# Designing a Minibinder Against a Bacterial Pyridoxamine 5'-Phosphate Oxidase Domain Protein

A leucine on a target loop stands out at this site, because both helices of the starting binder close around it. Hydrophobic side chains and a few charged ones make up most of the remaining surface. The target is a bacterial pyridoxamine 5'-phosphate oxidase N-terminal domain-containing protein, and the design is an 81-residue minibinder. All structures and binding effects described here come from computation rather than measurement.

Target sequence: MISPEHQLLFKAILHNQKVAALATLHESEPFVSMTPFAVVPGGHGLVIHVSSLATHTKDMLLNASVGMMVMAPEGSAGTVLALPRVSIQGRAHQCRRESAGYEAVRQAYLDKFPESLELFGFGDFSLFTITPESVRFVAGFGRAMSITPAEFASILAG

Starting binder: DDDDDDDDDEEEEEEEELEKDKKMLKKYKKLMKKVEKKLEKLDKSGDGDNDEEREYLEGLYFLLKFAIQEIDDRIEKLAEQ

This is the structural model for those sequences.
């Protein structure tokens, strides 16, 4: 059982941070980019809103395997070794407008980024959900732990 | 003067998709410039009572900047023409 203090920190990182590092497979090689993100309704994954023009969007359509990292702000800990962070391995799936639940995922993204309404008006932007398969959480120096997908959802739902 | 129908069709489809992408990228850059202009006007007016509008415009600029920062180089090169 993850301590209440670590659960609060995990929540704070994923709800408060605006941008994640995103790793995709580009022609079978790693490609790393950055993208704004939000937590999906129910806490079972993350959502991103990306343009079809972007390399990482094309990568995810060809190979759903992705990694994501979200860090606490640099300088929020006394040393970078203590910097809290969440590392996620998972799969990206396009959340099509026709999908059940599309509107809830869209609203979760809009709640975090109301300005994104302008981008939803462009025809080339799509929502992708990232479903975790393996999660590492560093809560501080010497405080690294694995988070199961069920724990991920339980922590972020509450 | 190579006349391979299969190669010509694929090349034409790629050019159409790239031209559509080029037009979309220009729309993003145009919106970016509009947001920059509005932010400059708010800065010059010195009107702190527009904090909500400024926050919205800065947020939109943030999202647009990330959207066009990661665009495929091939598309961006075509948009410069």
């Amino acid at each position: 059982m993850i301590s209440p203090e670590h659960q609060l920190l995990f929540k704070a990182i994923l709800h408060n941070q605006k941008v994640a590092a995103l790793a995709t497979l580009h022609e079978s090689e790693p490609f790393v980019s950055m993208t704004p993100f939000a937590v999906v309704p129910g806490g079972h994954g993350l959502v991103i809103h990306v343009s079809s023009l972007a390399t990482h969007t094309k990568d995810m359509l060809l190979n759903a395997s992705v990694g994501m990292m979200v860090m606490a702000p640099e300088g929020s800990a006394g040393t970078v070794l203590a910097l809290p962070r969440v590392s996620i391995q998972g799969r990206a799936h396009q959340c099509r407008r026709e999908s059940a639940g599309y509107e809830a995922v869209r609203q979760a993204y809009l709640d975090k980024f109301p300005e994104s309404l302008e981008l939803f008006g462009f025809g080339d932007f799509s929502l992708f959900t990232i479903t975790p398969e393996s999660v590492r959480f560093v809560a501080g120096f010497g405080r690294a732990m694995s988070i199961t997908p069920a724990e991920f959802a339980s922590i972020l739902a509450g | 003067d190579d006349d391979d129908d299969d190669d010509d069709d694929e090349e034409e489809e790629e050019e159409e998709e790239l031209e559509k992408d080029k037009k979309m990228l220009k729309k993003y850059k145009k919106l970016m410039k509009k947001v920059e202009k509005k932010l400059e006007k708010l800065d010059k007016s010195g009107d702190g009572d527009n904090d909500e509008e400024r926050e919205y415009l800065e947020g939109l600029y943030f999202l647009l900047k990330f959207a066009i920062q990661e665009i495929d180089d091939r598309i961006e090169k075509l948009a410069e023409q």

That leucine is target Leu53. The binder's first helix also lies against target Phe122 and Asp124, while its second reaches target Val19, Met34, Pro36 and Phe113. Every mutation is made in the binder, and each mutant is compared with the baseline, the best design so far.

## 1. Positions 62 and 66

With aspartate in place of Phe62 and glycine in place of Phe66, the mutant comes out far behind in the prediction. Both rings project from the second helix onto target Val19 and Pro36, with Phe62 also reaching target Lys18 and Phe66 target Met34. Without them, no reliable binding arrangement emerges. Lost hydrophobic cover is a likely cause, though the two effects cannot be separated.

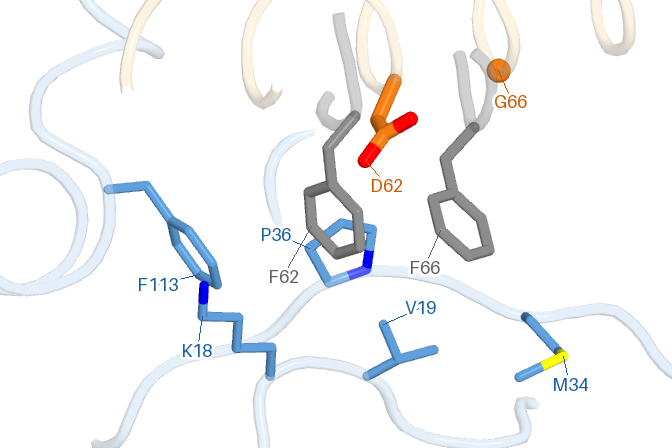
Asp62 and Gly66 overlaid on the baseline pose near target Lys18, Val19, Met34 and Pro36, with old side chains gray, new ones orange and target residues blue. Dashes in these pictures mark polar contacts in a single prediction; the discussion ignores those that don't recur across predictions.

## 2. Position 15

Glutamine in place of Glu15 leaves predicted binding about the same. Neither side chain makes a lasting target contact from this first-helix position, which probably makes the charge dispensable. The baseline keeps glutamate.

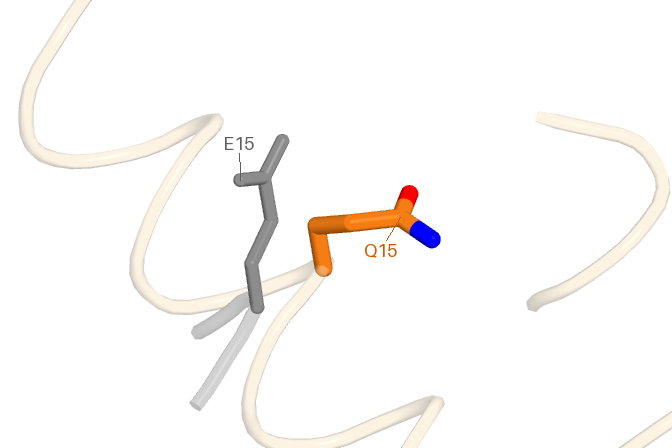
Glutamine in place of Glu15, with no target residue near enough to draw.

## 3. Positions 62 and 71

Tyrosine in place of Phe62, together with phenylalanine in place of Ile71, is predicted to diminish binding greatly. In the baseline, Ile71 on the second helix rests against target Leu53, but the mutant cannot be placed with confidence. A new hydroxyl near target Val19 or a bulky ring beside target Leu53 could be responsible. Neither mutation is kept.

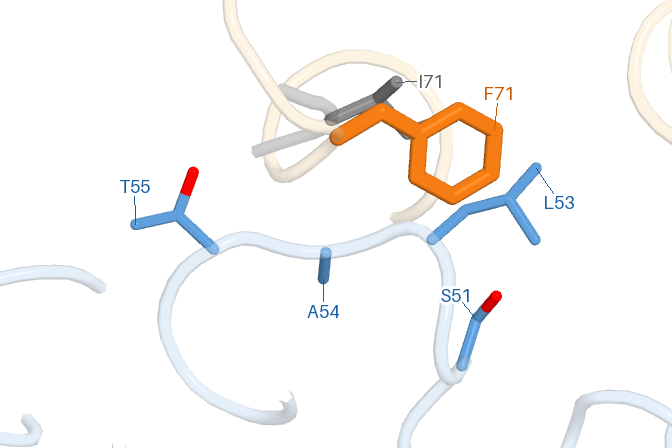
Phenylalanine in place of Ile71, beside target Ser51, Leu53, Ala54 and Thr55.

## 4. Position 70

Leucine in place of Glu70 comes out far behind in the prediction and is dropped. This second-helix glutamate makes a backbone-to-backbone hydrogen bond with target Thr55, whereas the mutant has no dependable docking. Leucine has the same backbone groups, so that bond alone does not explain the result. The position may need a polar or acidic side chain.

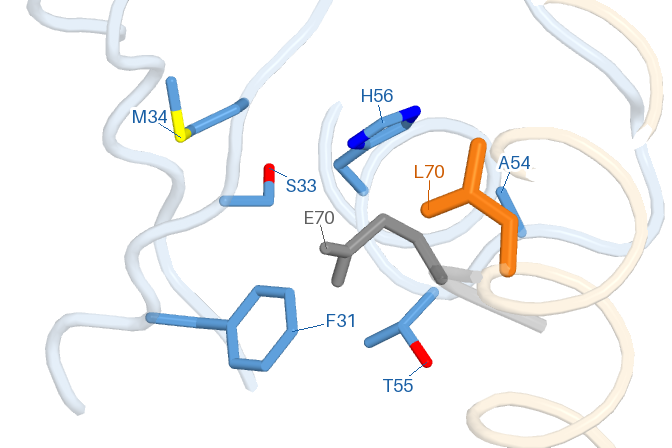
Leu70 overlaid on the baseline pose near target Met34, Ala54, Thr55 and His56.

## 5. Positions 64 and 66

Combining tyrosine in place of Leu64 with histidine in place of Phe66 is predicted to diminish binding sharply. Leu64, on the second helix, touches target Leu119, and Phe66 covers the nonpolar patch around target Met34. The mutant's placement is uncertain, and it is set aside. Both replacements bring polar groups to hydrophobic contacts, so either could be costly.

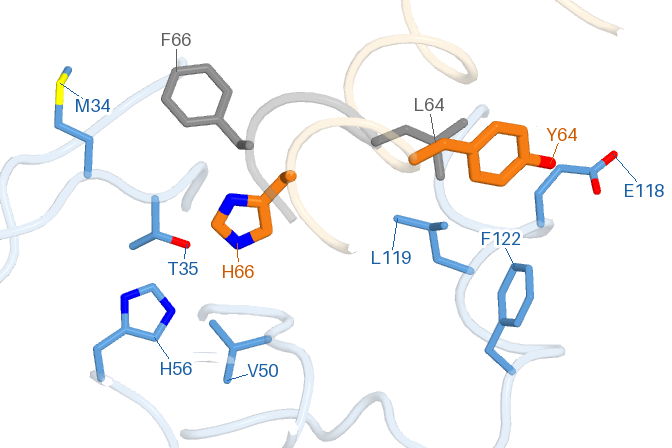
Tyr64 and His66 overlaid on the baseline pose near target Met34, His56, Leu119 and Phe122.

## 6. Position 72

Asparagine in place of Asp72 puts the design far behind in the prediction. From the second helix, Asp72 forms a salt bridge with target Lys58 and a backbone hydrogen bond with target Leu53. The mutant finds no convincing fit. Asparagine is similar in size but neutral, which suggests that the charge matters in this baseline. Aspartate stays.

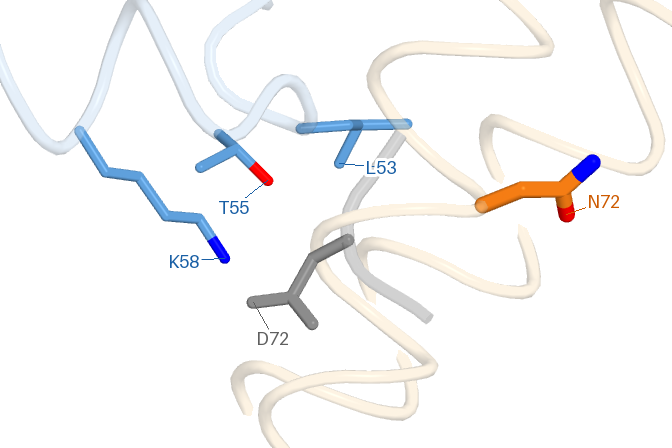
Asn72 overlaid on the baseline pose near target Leu53, Thr55 and Lys58.

## 7. Positions 55 and 71

A mutant with tryptophan in place of Glu55 and methionine in place of Ile71 comes out far behind in the prediction. Glu55, early in the second helix, only grazes target Glu115, while Ile71 meets target Leu53. No trustworthy complex emerges, and the pair is discarded. Flexible methionine may fit less well than branched isoleucine, but the large tryptophan could equally be at fault.

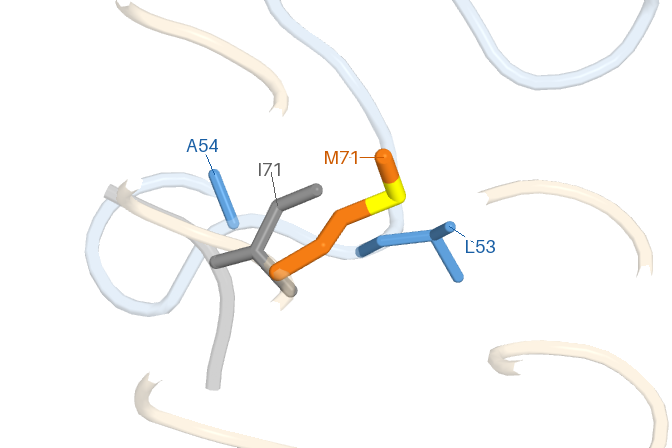
Methionine in place of Ile71, beside target Leu53 and Ala54.

## 8. Positions 70 and 71

Arginine in place of Glu70 and leucine in place of Ile71 are together predicted to diminish binding severely. The original residues sit against target Thr55 and Leu53, respectively, and the mutant has no well-defined position. Reversing the charge near target Lys58 may be unfavorable, as may reshaping the hydrophobic contact. The baseline is unchanged.

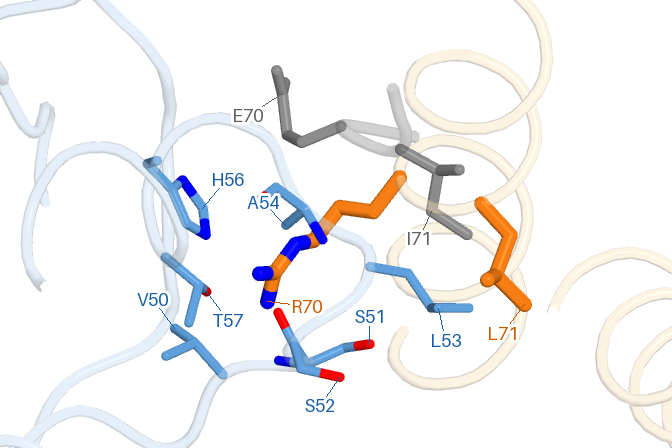
Arg70 and Leu71 overlaid on the baseline pose near target Ser51, Leu53, Ala54 and His56.

## 9. Positions 59 and 63

With alanine in place of Gly59 and proline in place of Leu63, the design falls far behind in the prediction. Gly59 merely brushes target Glu115, but Leu63 nestles among target Pro36, Phe113, Glu115 and Ser116. The mutant cannot be docked reliably and is dropped. Proline lacks a backbone amide hydrogen and probably disturbs the second helix, although alanine may also contribute.

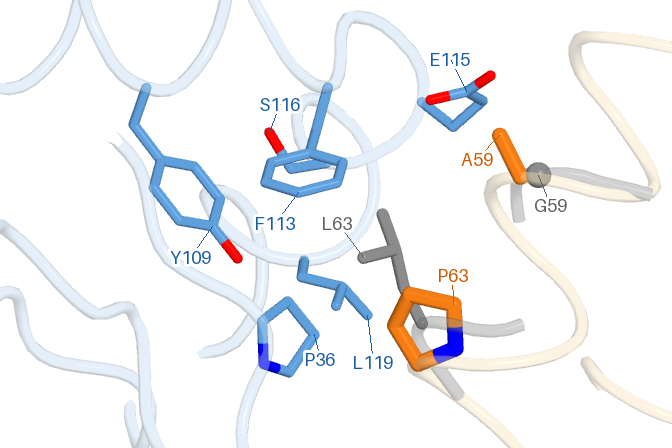
Ala59 and Pro63 overlaid on the baseline pose near target Pro36, Phe113, Glu115 and Ser116.

## 10. Position 67

Threonine in place of Ala67 is predicted to diminish binding. Both residues touch target Phe125 from the second helix, but with threonine the binder shifts. Its Tyr28 trades target Leu53 for target Leu119, its Tyr56 gains target Pro114, and its Arg74 gains target Leu53. Meanwhile, binder Phe62 loses target Val19 and Pro36. The larger, branched side chain seems to nudge the helix off that hydrophobic patch, and alanine is retained.

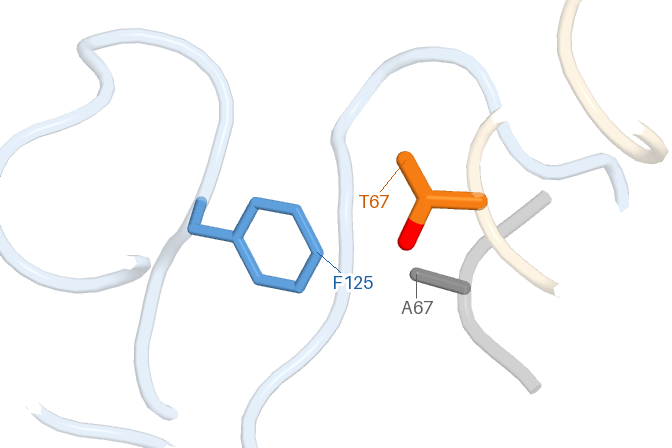
Threonine in place of Ala67, beside target Phe125.

## 11. Position 63

Tyrosine in place of Leu63 comes out far behind in the prediction. Leucine's seat between target Pro36 and Phe113 gives way to an uncertain placement of the whole binder. As a lone mutation, this shows that position 63 is sensitive in itself. The pocket probably suits a compact aliphatic group better than a long ring with a hydroxyl. Leucine remains.

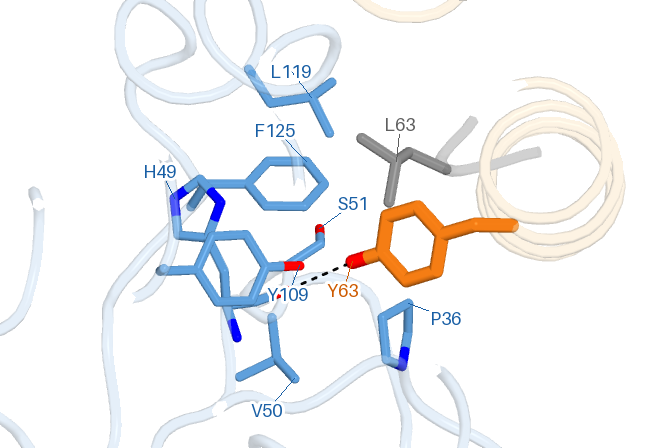
Tyrosine in place of Leu63, among target Pro36, His49, Tyr109, Leu119 and Phe125.

## 12. Position 66

Tyrosine in place of Phe66 is predicted to diminish binding greatly. Phenylalanine lies on target Val19, Met34 and Pro36, and adding just a hydroxyl leaves no credible binding arrangement. The patch apparently wants a wholly nonpolar ring, an inference that also fits the glycine and histidine mutants. The starting design is still the baseline.

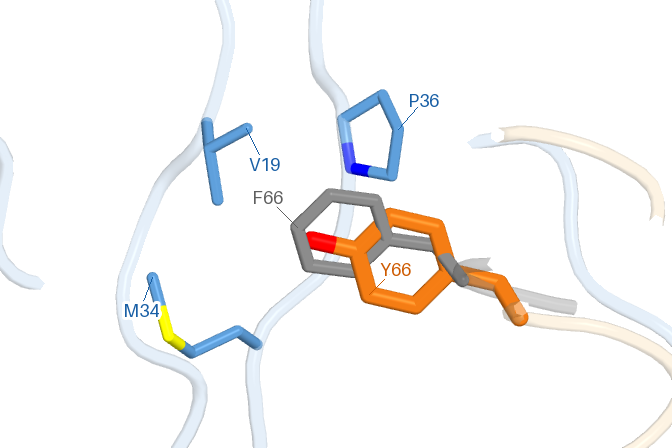
Tyr66 overlaid on the baseline pose near target Val19, Met34 and Pro36.

## 13. Positions 1 and 21

With serine in place of Asp1 and serine in place of Asp21, the mutant comes out ahead in the prediction. Position 1, in the terminal loop, has no lasting target contact either way. On the first helix, Asp21 presses against target Leu53, which Ser21 only skims.

Elsewhere, binder Glu17 gains a salt bridge to target Lys58, binder Leu60 meets target Glu115, and binder Glu70 meets target Ala54. Binder Tyr28 loses its packing against target Leu53 and Asp124, and binder Phe62 leaves target Pro36. Removing a charge beside a leucine may let the binder settle more favorably, but neither serine can be credited alone. Both enter the new baseline.

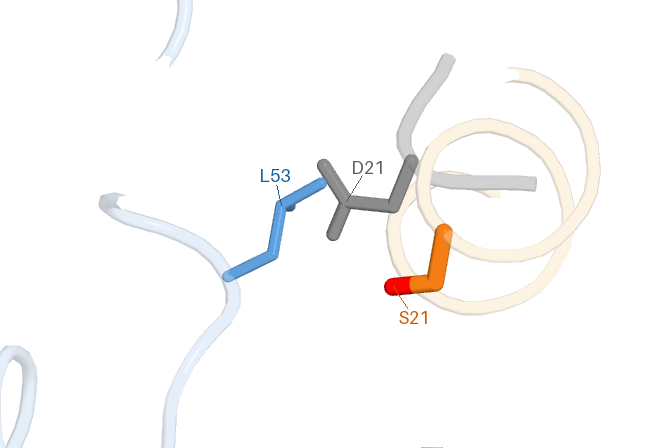
Serine in place of Asp21, beside target Leu53.

## 14. Position 70

Aspartate in place of Glu70 is predicted to boost binding. In the current baseline, glutamate touches target Ala54 and His56, and aspartate keeps only the alanine contact. The contacts therefore do not explain the gain. Taken with the leucine and arginine mutants, the result suggests that a short acidic side chain suits this spot. Asp70 is carried forward.

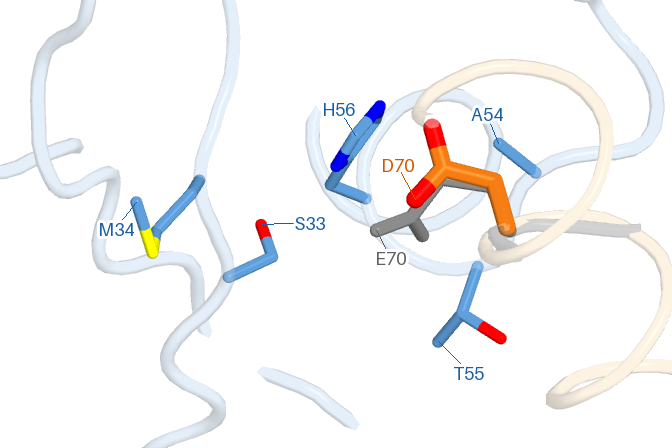
Aspartate in place of Glu70, near target Ser33, Met34, Ala54, Thr55 and His56.

## 15. Positions 63 and 64

Lysine in place of Leu63, paired with arginine in place of Leu64, comes out far behind in the prediction. Leu63 now reaches target Leu119 as well as its earlier partners, while Leu64 has only a glancing contact with that residue. The mutant has no reliable placement and is discarded. Burying a charge in the Leu63 pocket is a plausible penalty, though arginine's share is unknown.

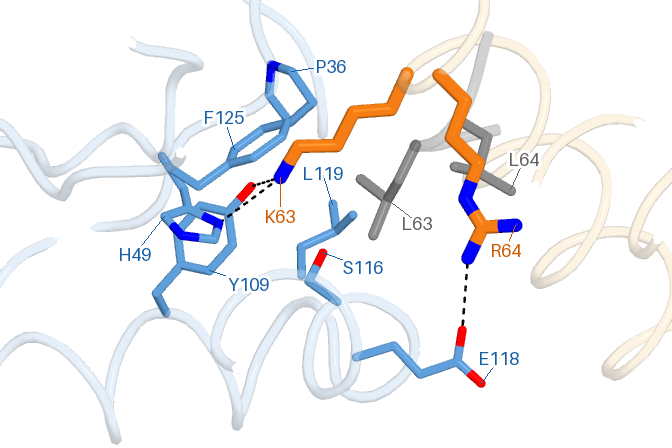
Lys63 and Arg64 near target Pro36, Tyr109, Ser116, Glu118 and Leu119.

## 16. Position 13

Alanine in place of Glu13 comes out about level in the prediction. Neither residue engages the target steadily from this first-helix position. Binder Glu17 loses its packing against target Lys58 at no evident cost, and the mutation is not adopted.

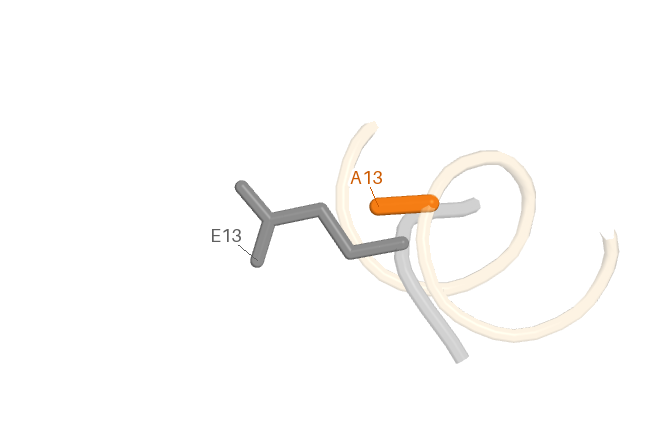
Alanine in place of Glu13, with no target residue close enough to show.

## 17. Position 52

Lysine in place of Glu52 leaves predicted binding essentially unchanged. This second-helix position has no persistent target contact before or after, which probably explains why even a charge reversal is tolerated. The baseline stands.

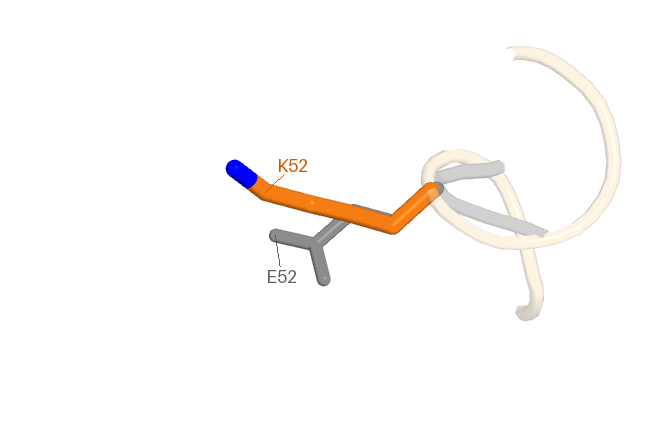
Lysine in place of Glu52, with no target residue within drawing range.

## What this target wants from a binder

The best design is mutant 14, which carries Ser1, Ser21 and Asp70. It comes out far ahead of the start in the prediction, and its interface is modelled with confidence.

Final binder: SDDDDDDDDEEEEEEEELEKSKKMLKKYKKLMKKVEKKLEKLDKSGDGDNDEEREYLEGLYFLLKFAIQDIDDRIEKLAEQ

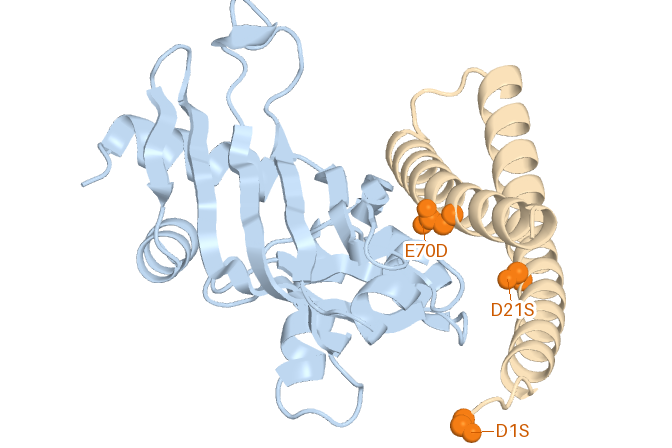
The final complex, with the target pale blue, the binder pale orange and the side chains that differ from the start as orange spheres.

The predictions favor a hydrophobic face on the second helix. They call for leucine at 63 between target Pro36 and Phe113, phenylalanine at 66 over target Val19 and Met34, and a small alanine at 67 against target Phe125. Binder Phe62 and Ile71 also seem worth keeping, although they change only in paired mutations. On the first helix, Met24, Tyr28 and Leu31 cover target Phe122, and Tyr28 hydrogen-bonds to target Ser51 and Asp124, but no mutant tests these positions.

Around target Leu53 and Lys58, the predictions favor a short acid at binder position 70, and serine at 21 when it comes with serine at 1. Aspartate is preferred to asparagine at 72 in the starting design, though the final model's salt bridge to target Lys58 comes from binder Glu17.

The predictions argue against adding hydroxyls, charges, bulk or proline to the hydrophobic face, and against giving up the acid at 70. Binder positions 13, 15 and 52, which lack steady target contacts, accept the changes tried with little predicted effect.